The target is an HTH crp-type domain-containing protein from Hydrogenophaga, possibly a single domain of the full protein, and the binder is a nanobody. The site brings together short stretches of helix, strand and loop, with both hydrophobic and charged side chains. Every structure and outcome here is a computer prediction of binding, and none has been measured.

Target sequence: MTRTTAPSPSPSTRCQVCAARQNCLIGRLPRARQVRIDPWIGEVEFHKGDTLQVEGVSTEVVRPVKLGTVMLTRQGPDGVARPVGIVGRGHLLGQWRLLDLPTGVGAMALSSGRVCELPASALGGPWLQDPVFLAALHSGMAHSYSRLADWAQIMRLRGLPRQLVATLMLLEEEQGAGAVRLPSHAALAAVLNTTRESVARTLRQLETDGFIRRIDRWHAALSGSHRVVFDDAALKG

Starting nanobody: DVQLVESGGGLVQPGGSLRLSCAASESIAGINNMAWYRQGPGEQRELVAVIARGGATEYADSVKGRFTISRDNAKNMVYLLMSNLRPEDTAVYYCNRLSGRPWGQGTQVTVSS

Structure prediction before any mutation:
């Protein structure tokens, strides 16, 4: 553990080299603003099963996701919280606190990962009057909206094979790697509103048909022909 | 395994002052945000003050101008100087890193009118 007794001149290189920067609230900011925020940032690890955000509960922190896979949930009129999407790097947690709104969705870790964490109060008042910061906040919220729209669209695809391929395509984009780390079959079943057994069977069929390749217990890759699954004539028996 | 022990609470009259201390069992020099929280009777725990490793501070609106957080990284100590105390400041006060677990036992502050 390195003890730091005095700040050195700190060009904030954290955000400049961060893989999440394109979609991250802080990563989108010009360097001068990143430097002002950097003293507040703590990078915090999380583990599968950790609660990262509680629906309806005010939070004191803002947490851009730097790495990992997170399940979003929303409580329905029957009082039951249900998955509404899986999100990854660049997704902003705690954003409702910046707008003085109740937390709109719950968030639970589906993998190990890392967040940048900072007190919401450090991004209060004067920041909310800064048009450069507001533009970055708006862009981050637009990214979050687009991901939930992607999940809504995935649920409109006919058949679990198409839904699973679309899920892998989305996860590949978010993870930035050809070897996609898969959530558990139970998590996939939950977000796609089906059974664990159906997910397992369908992934096996997709592999047999050559649309995906299982790399190991936790990773799969899309084949170059995976998009063919979306043609009606391409479903092979 | 970092243990955090809070102390310095007590009974005080409105307008009075107290200084809370938080002793860590291990170095806090590498921990960016250290914080004080409080939990009043029947209430949820709330963030009161936070201090970054470099000394930047932020406070809940309800305590701005009355409370001062400080840290001594060499001694592994975090402090909360509370002045002009009000009955609504009555709570158990806890020290932790921002969003940290587990919680210590806290130190009771009672401001009685």
């Amino acid at each position: 553990m390195t003890r730091t007794t005095a700040p050195s001149p700190s060009p904030s290189t954290r955000c400049q080299v961060c893989a999440a920067r394109q979609n991250c609230l802080i990563g989108r900011l010009p360097r001068a603003r990143q430097v002002r925020i950097d003293p507040w940032i703590g990078e915090v690890e999380f583990h599968k099963g950790d609660t990262l955000q509680v629906e309806g509960v005010s939070t004191e922190v803002v947490r851009p996701v730097k790495l990992g896979t997170v399940m979003l949930t929303r409580q329905g009129p029957d009082g039951v919280a249900r998955p509404v999407g899986i999100v990854g790097r660049g997704h902003l947690l705690g954003q409702w606190r910046l707008l003085d709104l109740p937390t709109g969705v719950g968030a639970m870790a589906l993998s190990s990962g890392r967040v940048c964490e900072l007190p919401a109060s450090a991004l209060g008042g004067p920041w909310l009057q800064d048009p450069v910061f507001l533009a970055a906040l708006h862009s981050g919220m637009a990214h979050s909206y687009s991901r939930l729209a992607d999940w809504a669209q995935i649920m409109r695809l006919r058949g679990l094979p198409r839904q699973l391929v679309a899920t892998l395509m989305l996860l590949e984009e978010e993870q930035g790697a050809g070897a996609v780390r898969l959530p558990s079959h139970a998590a996939l079943a939950a977000v796609l509103n089906t059974t664990r057994e159906s997910v397992a069977r369908t992934l096996r069929q997709l592999e047999t048909d050559g649309f995906i390749r299982r790399i190991d217990r936790w990773h799969a890759a899309l084949s170059g022909s995976h998009r063919v699954v979306f043609d009606d004539a391409a479903l092979k028996g | 395994d970092v243990q955090l022990v809070e102390s310095g609470g007590g009974l005080v009259q409105p307008g009075g002052s107290l200084r809370l201390s938080c002793a860590a069992s291990e170095s806090i020099a590498g921990i960016n945000n250290m914080a004080w929280y409080r939990q009043g009777p029947g209430e949820q725990r709330e963030l009161v003050a936070v201090i970054a490793r470099g000394g930047a501070t932020e406070y809940a609106d309800s305590v701005k101008g009355r409370f001062t957080i400080s840290r001594d990284n060499a001694k592994n100590m975090v402090y909360l100087l509370m002045s002009n105390l009000r009955p609504e400041d009555t709570a158990v006060y806890y020290c932790n890193r921002l969003s940290g677990r587990p919680w210590g036992q806290g130190t009771q502050v009672t401001v009685s009118s």

Numbering runs sequentially along each chain, without an antibody scheme. At the start, the binder's CDR1 hydrogen-bonds to the target backbone from Pro39 to Ile41, and CDR2 gathers around target Trp40. CDR3 rests on target Val61, Leu118 and Pro119 and bonds to Arg63 and Glu117. Each step changes the binder and is compared with the incumbent, the best design so far.

Step 1 puts tryptophan in place of Asn33, isoleucine in place of Val50 and methionine in place of Ala56. The result is a large predicted loss. All three original residues touch target Trp40, Asn33 through a hydrogen bond to its backbone. The variant has no reliable pose, so crowding by the larger side chains is only an inference.

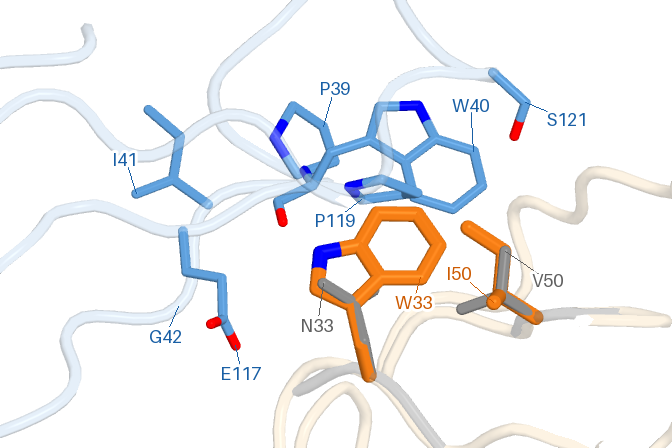
Tryptophan 33 and isoleucine 50 are overlaid on the incumbent's pose near target Trp40 and Pro119, with old side chains gray, new ones orange and target residues blue. Here and below, any dashes link polar atoms that lie close in one sampled model; the discussion ignores those that don't recur across predictions.

Step 2 tries alanine in place of Thr57, phenylalanine in place of Leu98 and threonine in place of Ser99, a set computed to be strongly unfavorable. Thr57 only grazes the target, whereas Leu98 lies against target Val61, Leu118 and Pro119, and Ser99 bonds to Arg63 and Glu117. No dependable pose emerges, and the CDR3 changes are the likelier suspects.

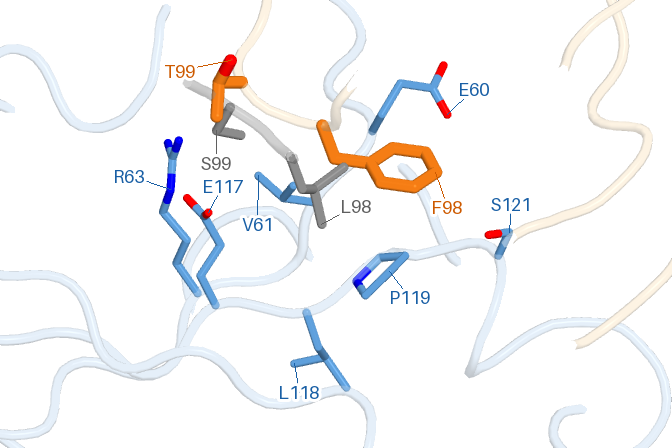
Phenylalanine 98 and threonine 99 are shown with target Val61, Arg63, Glu117 and Pro119.

Step 3 combines threonine in place of Ala52, methionine in place of Ala56 and glutamine in place of Arg97. This is predicted to be harmful. Both alanines sit against target Trp40, while Arg97 has no lasting contact. Space beside the ring may be limited, but the variant's placement is too uncertain to tell.

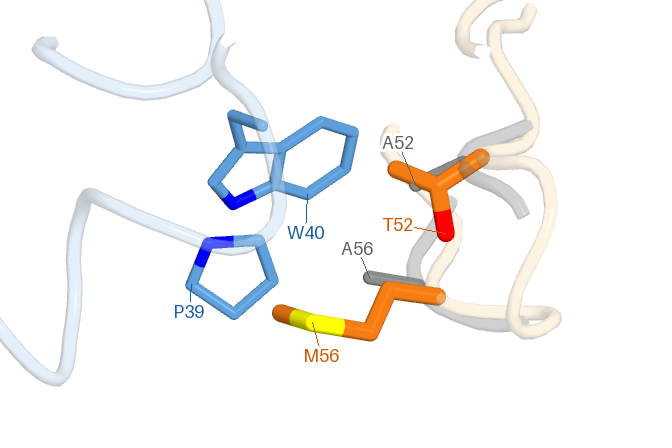
Threonine 52 and methionine 56 appear beside target Pro39 and Trp40.

In step 4, threonine in place of Asn33, glutamine in place of Thr57 and isoleucine in place of Ser99 bring a large predicted loss. Isoleucine cannot make the serine's side-chain bonds to target Arg63 and Glu117, and threonine may not reach the Trp40 backbone. Without a credible pose, the blame cannot be divided.

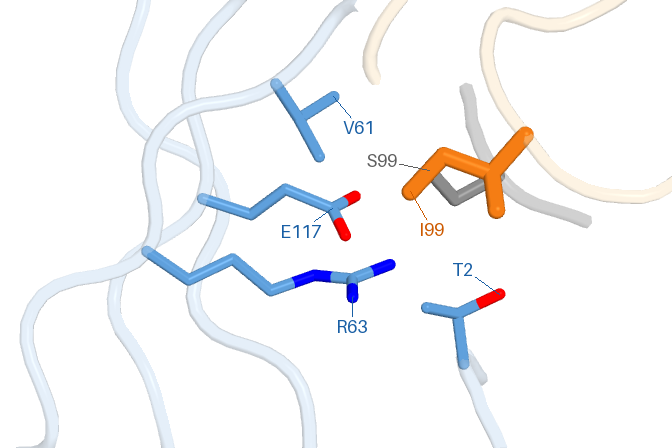
Isoleucine 99 is shown with target Val61, Arg63 and Glu117.

Step 5 has aspartate in place of Ser99 alone, and it is computed to be unfavorable. The aspartate forms a salt bridge with target Arg63, bonds to Thr59 and packs against Thr59 and Val61. However, the bond to target Glu117 disappears, and binder Arg97 comes near the like charge of target Arg3. These costs may outweigh the new salt bridge.

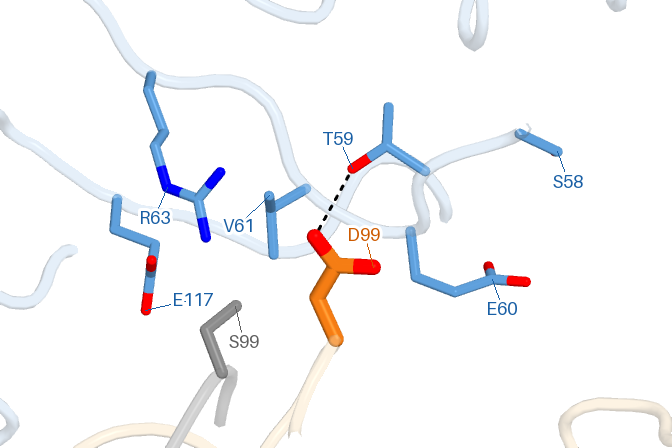
Aspartate 99 is drawn among target Thr59, Val61, Arg63 and Glu117.

Step 6, phenylalanine in place of Val50, is predicted to be very harmful. This CDR2 valine fits against target Trp40 and Pro119, and the variant finds no convincing pose. An aromatic ring is probably too large for that space.

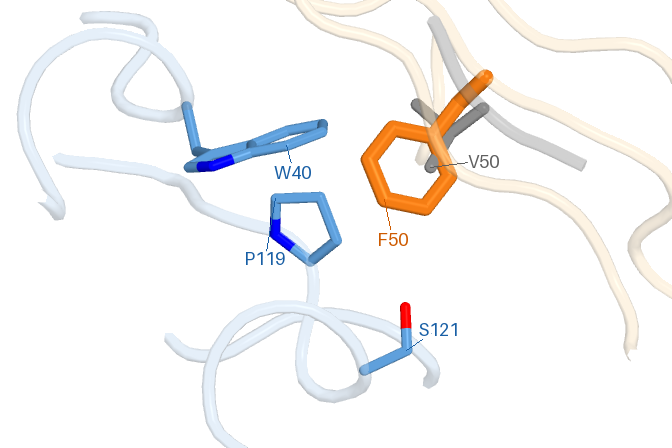
Phenylalanine 50 is shown with target Trp40, Pro119 and Ser121.

Step 7 places asparagine in place of Arg53 in CDR2, for a predicted gain. Neither residue holds a steady contact with the target, though binder Asn32 now packs against target Ile41. The contacts do not really explain the gain. This variant becomes the incumbent.

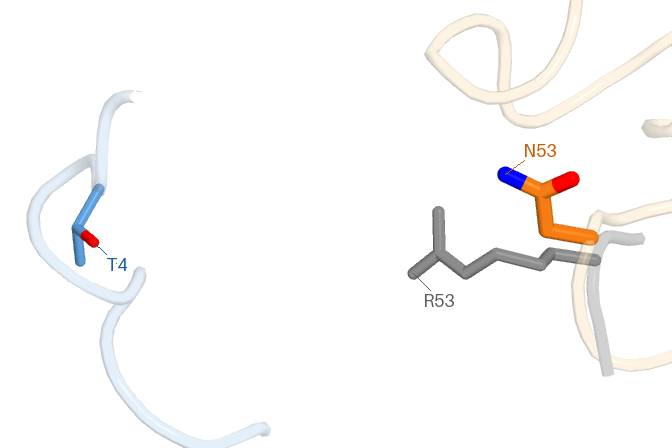
Asparagine 53 is drawn with target Thr4.

Step 8 introduces aspartate in place of Asn33, methionine in place of Ala56 and glutamate in place of Ser99. Together they are computed to be highly unfavorable. Asn33 and Ala56 engage target Trp40, and Ser99 bonds to Glu117. No trustworthy pose results; the new acids might be repelled by that glutamate.

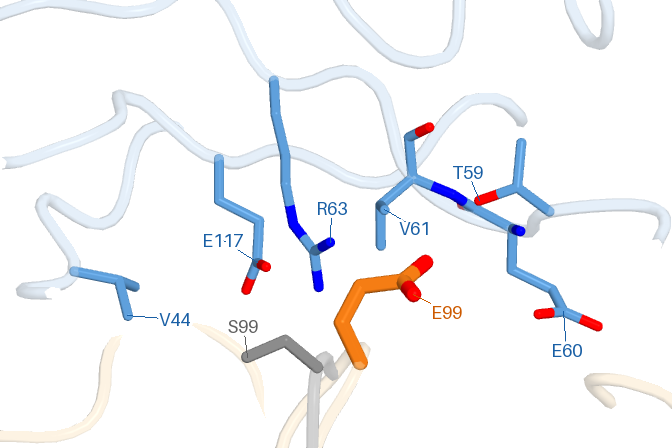
Glutamate 99 is overlaid on the incumbent's pose near target Glu60, Arg63 and Glu117.

Step 9, leucine in place of Asn33, is predicted to be helpful. The bond to the target Trp40 backbone gives way to packing against Glu117, Leu118 and Pro119, a largely nonpolar surface that plausibly suits leucine. The pose shifts: binder Asn32 leaves target Pro39 and Ile41 for Gly42 and the Glu117 backbone, and framework Tyr37 bonds to target Glu60. The leucine is carried forward.

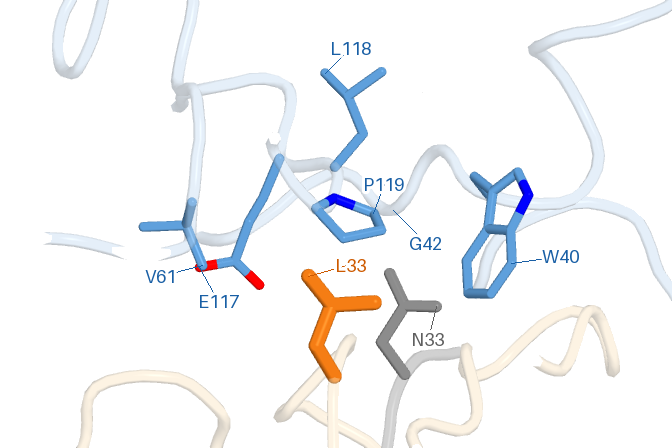
Leucine 33 is shown with target Trp40, Glu117, Leu118 and Pro119.

With tyrosine in place of Asn32, step 10 gives a large predicted loss. The asparagine bonds to the backbone of target Trp40 and Glu117 while lying against Gly42. The variant cannot be placed with confidence, which suggests that a bulky ring cannot stand in for this compact amide.

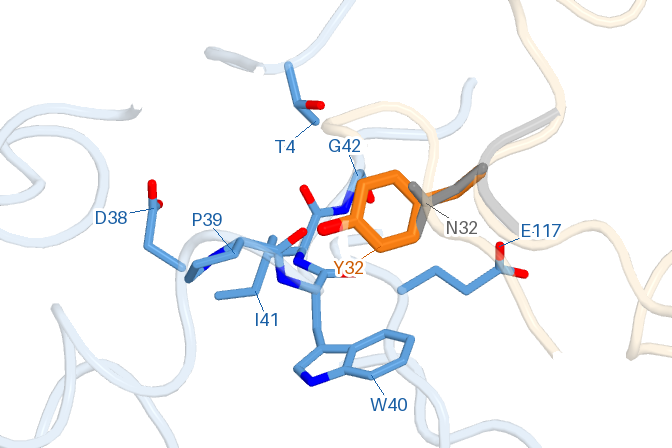
Tyrosine 32 is overlaid on the incumbent's pose near target Trp40, Gly42 and Glu117.

Step 11 brings serine in place of Ala52, serine in place of Tyr59 and aspartate in place of Ser99. The combination is computed to be favorable. Ser52 keeps the packing on target Trp40 and adds a bond to the Pro39 backbone, while binder position 59 stays out of steady contact. Ser99 had been bonding only to the target Glu60 backbone; Asp99 bonds to Thr59 and the backbone of Glu60 and Val61, packing along that whole stretch.

The pose shifts again, bringing binder Leu33 onto target Val61 and breaking the bonds from binder Tyr37 to Glu60 and binder Glu58 to Ser121. Aspartate was unfavorable in step 5, so its value may depend on context, though no single change can claim this gain. All three join the incumbent.

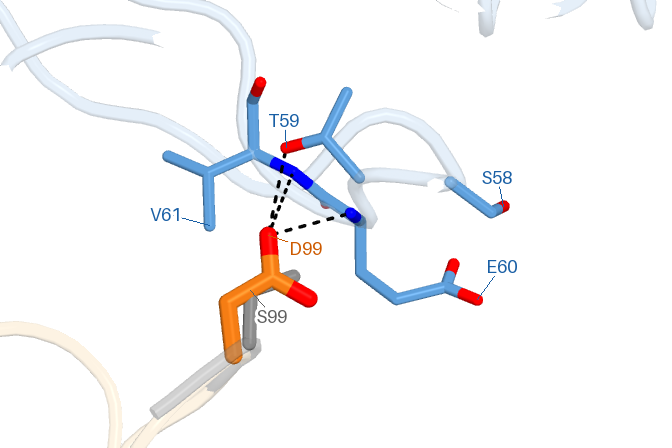
Aspartate 99 is shown with target Thr59, Glu60 and Val61.

Step 12 tests arginine in place of Asn32, arginine in place of Gly54 and aspartate in place of Leu98, and is predicted to be severely harmful. No reliable pose remains. Gly54 merely brushes target Pro39, so likelier causes are the removal of Asn32's backbone bonds and a charge where Leu98 covered target Glu60, Val61 and Pro119.

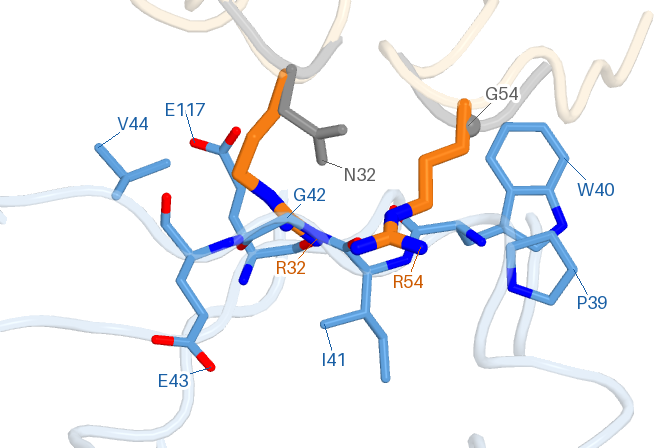
Arginines 32 and 54 are overlaid on the incumbent's pose near target Pro39, Trp40, Gly42 and Glu117.

Step 13, asparagine in place of Asp99, yields a predicted loss. The amide keeps bonds to target Thr59 and Glu60 but loses the bond to the Val61 backbone and some packing. Binder Leu33 also leaves Val61, although binder Tyr37 regains target Glu60. In this pose a carboxylate, with both oxygens able to accept hydrogen bonds, appears to fit better.

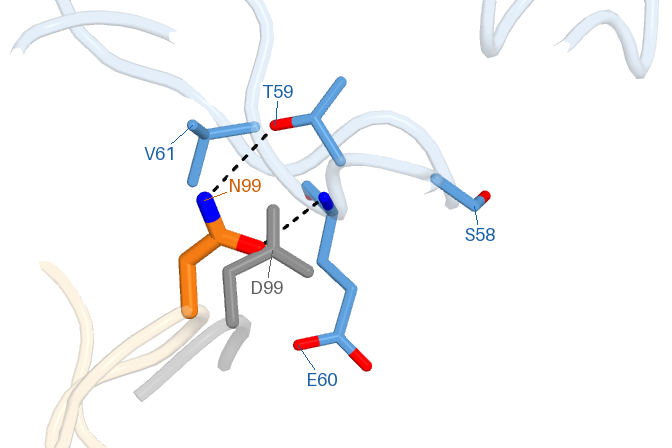
Asparagine 99 is drawn beside target Thr59, Glu60 and Val61.

In step 14, alanine in place of Thr57 is predicted to be harmless, with no real gain. Either side chain only skims target Trp40, so little seems to depend on it. The incumbent keeps threonine.

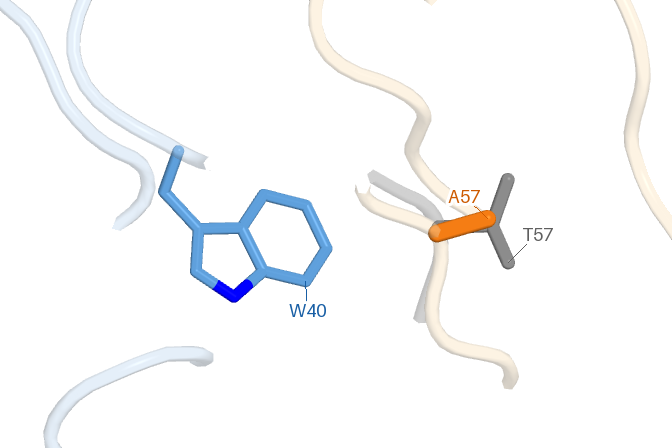
Alanine 57 is shown with target Trp40.

Step 15 uses methionine in place of Asn32, threonine in place of Glu58 and serine in place of Asp99. A large predicted loss follows. The original residues bond to the target backbone at Trp40 and Glu117, pack on Trp40, and hold Thr59 through Val61, respectively. The pose is unresolved, perhaps because both polar anchors are disturbed together.

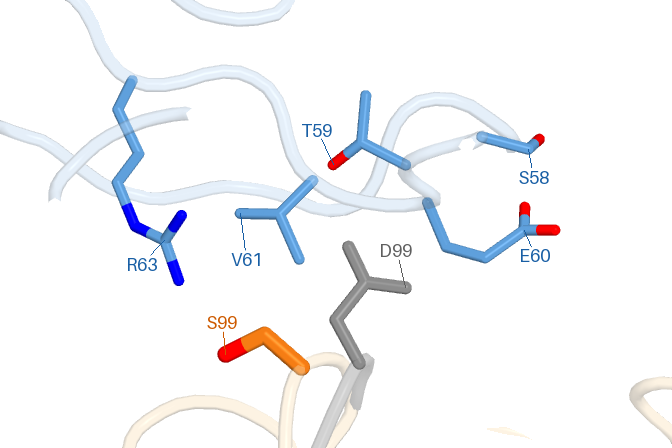
Serine 99 is overlaid on the incumbent's pose near target Thr59, Glu60 and Val61.

Step 16 has valine in place of Leu33, alanine in place of Ser52 and arginine in place of Gly54, and is computed to be about neutral. Valine reaches only target Pro119, alanine gives up the Pro39 bond, and binder Asp99 loses Val61. Meanwhile Arg54 packs on target Pro11 and forms a salt bridge with Asp38, though close to the like charge of Arg14, and binder Tyr37 bonds to Glu60. Gains and losses may cancel, and the incumbent stands.

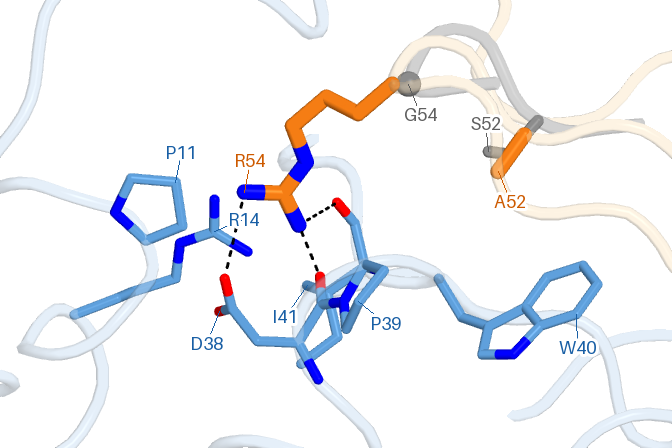
Arginine 54 and alanine 52 appear with target Arg14, Asp38, Pro39 and Trp40.

Step 17, leucine in place of Glu58, makes no appreciable predicted difference. Leucine keeps the packing on target Trp40 and also touches Ser121, suggesting that the charge matters little here. The change is not adopted.

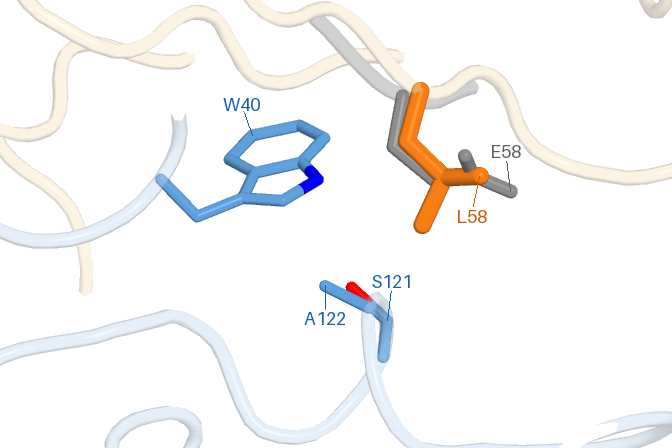
Leucine 58 is shown with target Trp40, Ser121 and Ala122.

The best design is the one from step 11, carrying Leu33, Ser52, Asn53, Ser59 and Asp99. It represents a large predicted gain over the start, with moderate confidence in the modelled interface.

Final nanobody: DVQLVESGGGLVQPGGSLRLSCAASESIAGINLMAWYRQGPGEQRELVAVISNGGATESADSVKGRFTISRDNAKNMVYLLMSNLRPEDTAVYYCNRLDGRPWGQGTQVTVSS

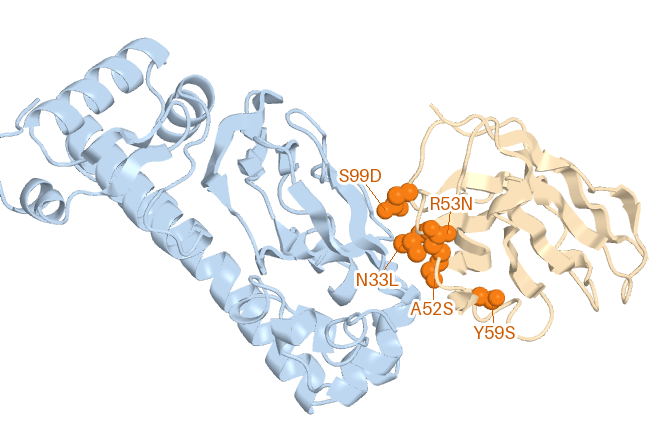
The whole final complex shows the target in pale blue and the binder in pale orange, with side chains that differ from the start as orange spheres.

For this target, the predictions favor a compact hydrophobic center between polar anchors. Binder Leu33 and Leu98 cover the surface around target Val61 and Pro119. On one side, the small amide of binder Asn32 bonds to the backbone of target Trp40 and Glu117. On the other, binder Asp99 holds target Thr59 through Val61, and is preferred to asparagine in the final pose despite being unfavorable in the starting design.

Around target Trp40, the predictions favor keeping binder Val50, Ser52 and Ala56 small. Binder position 53 does better with asparagine than arginine, while positions 57 and 58 tolerate the changes tested singly. The clearest thing to avoid is an aromatic ring at binder position 32 or 50. Extra bulk at 56, and a ring or charge at 33 or 98, also look risky, although that evidence comes only from combined changes.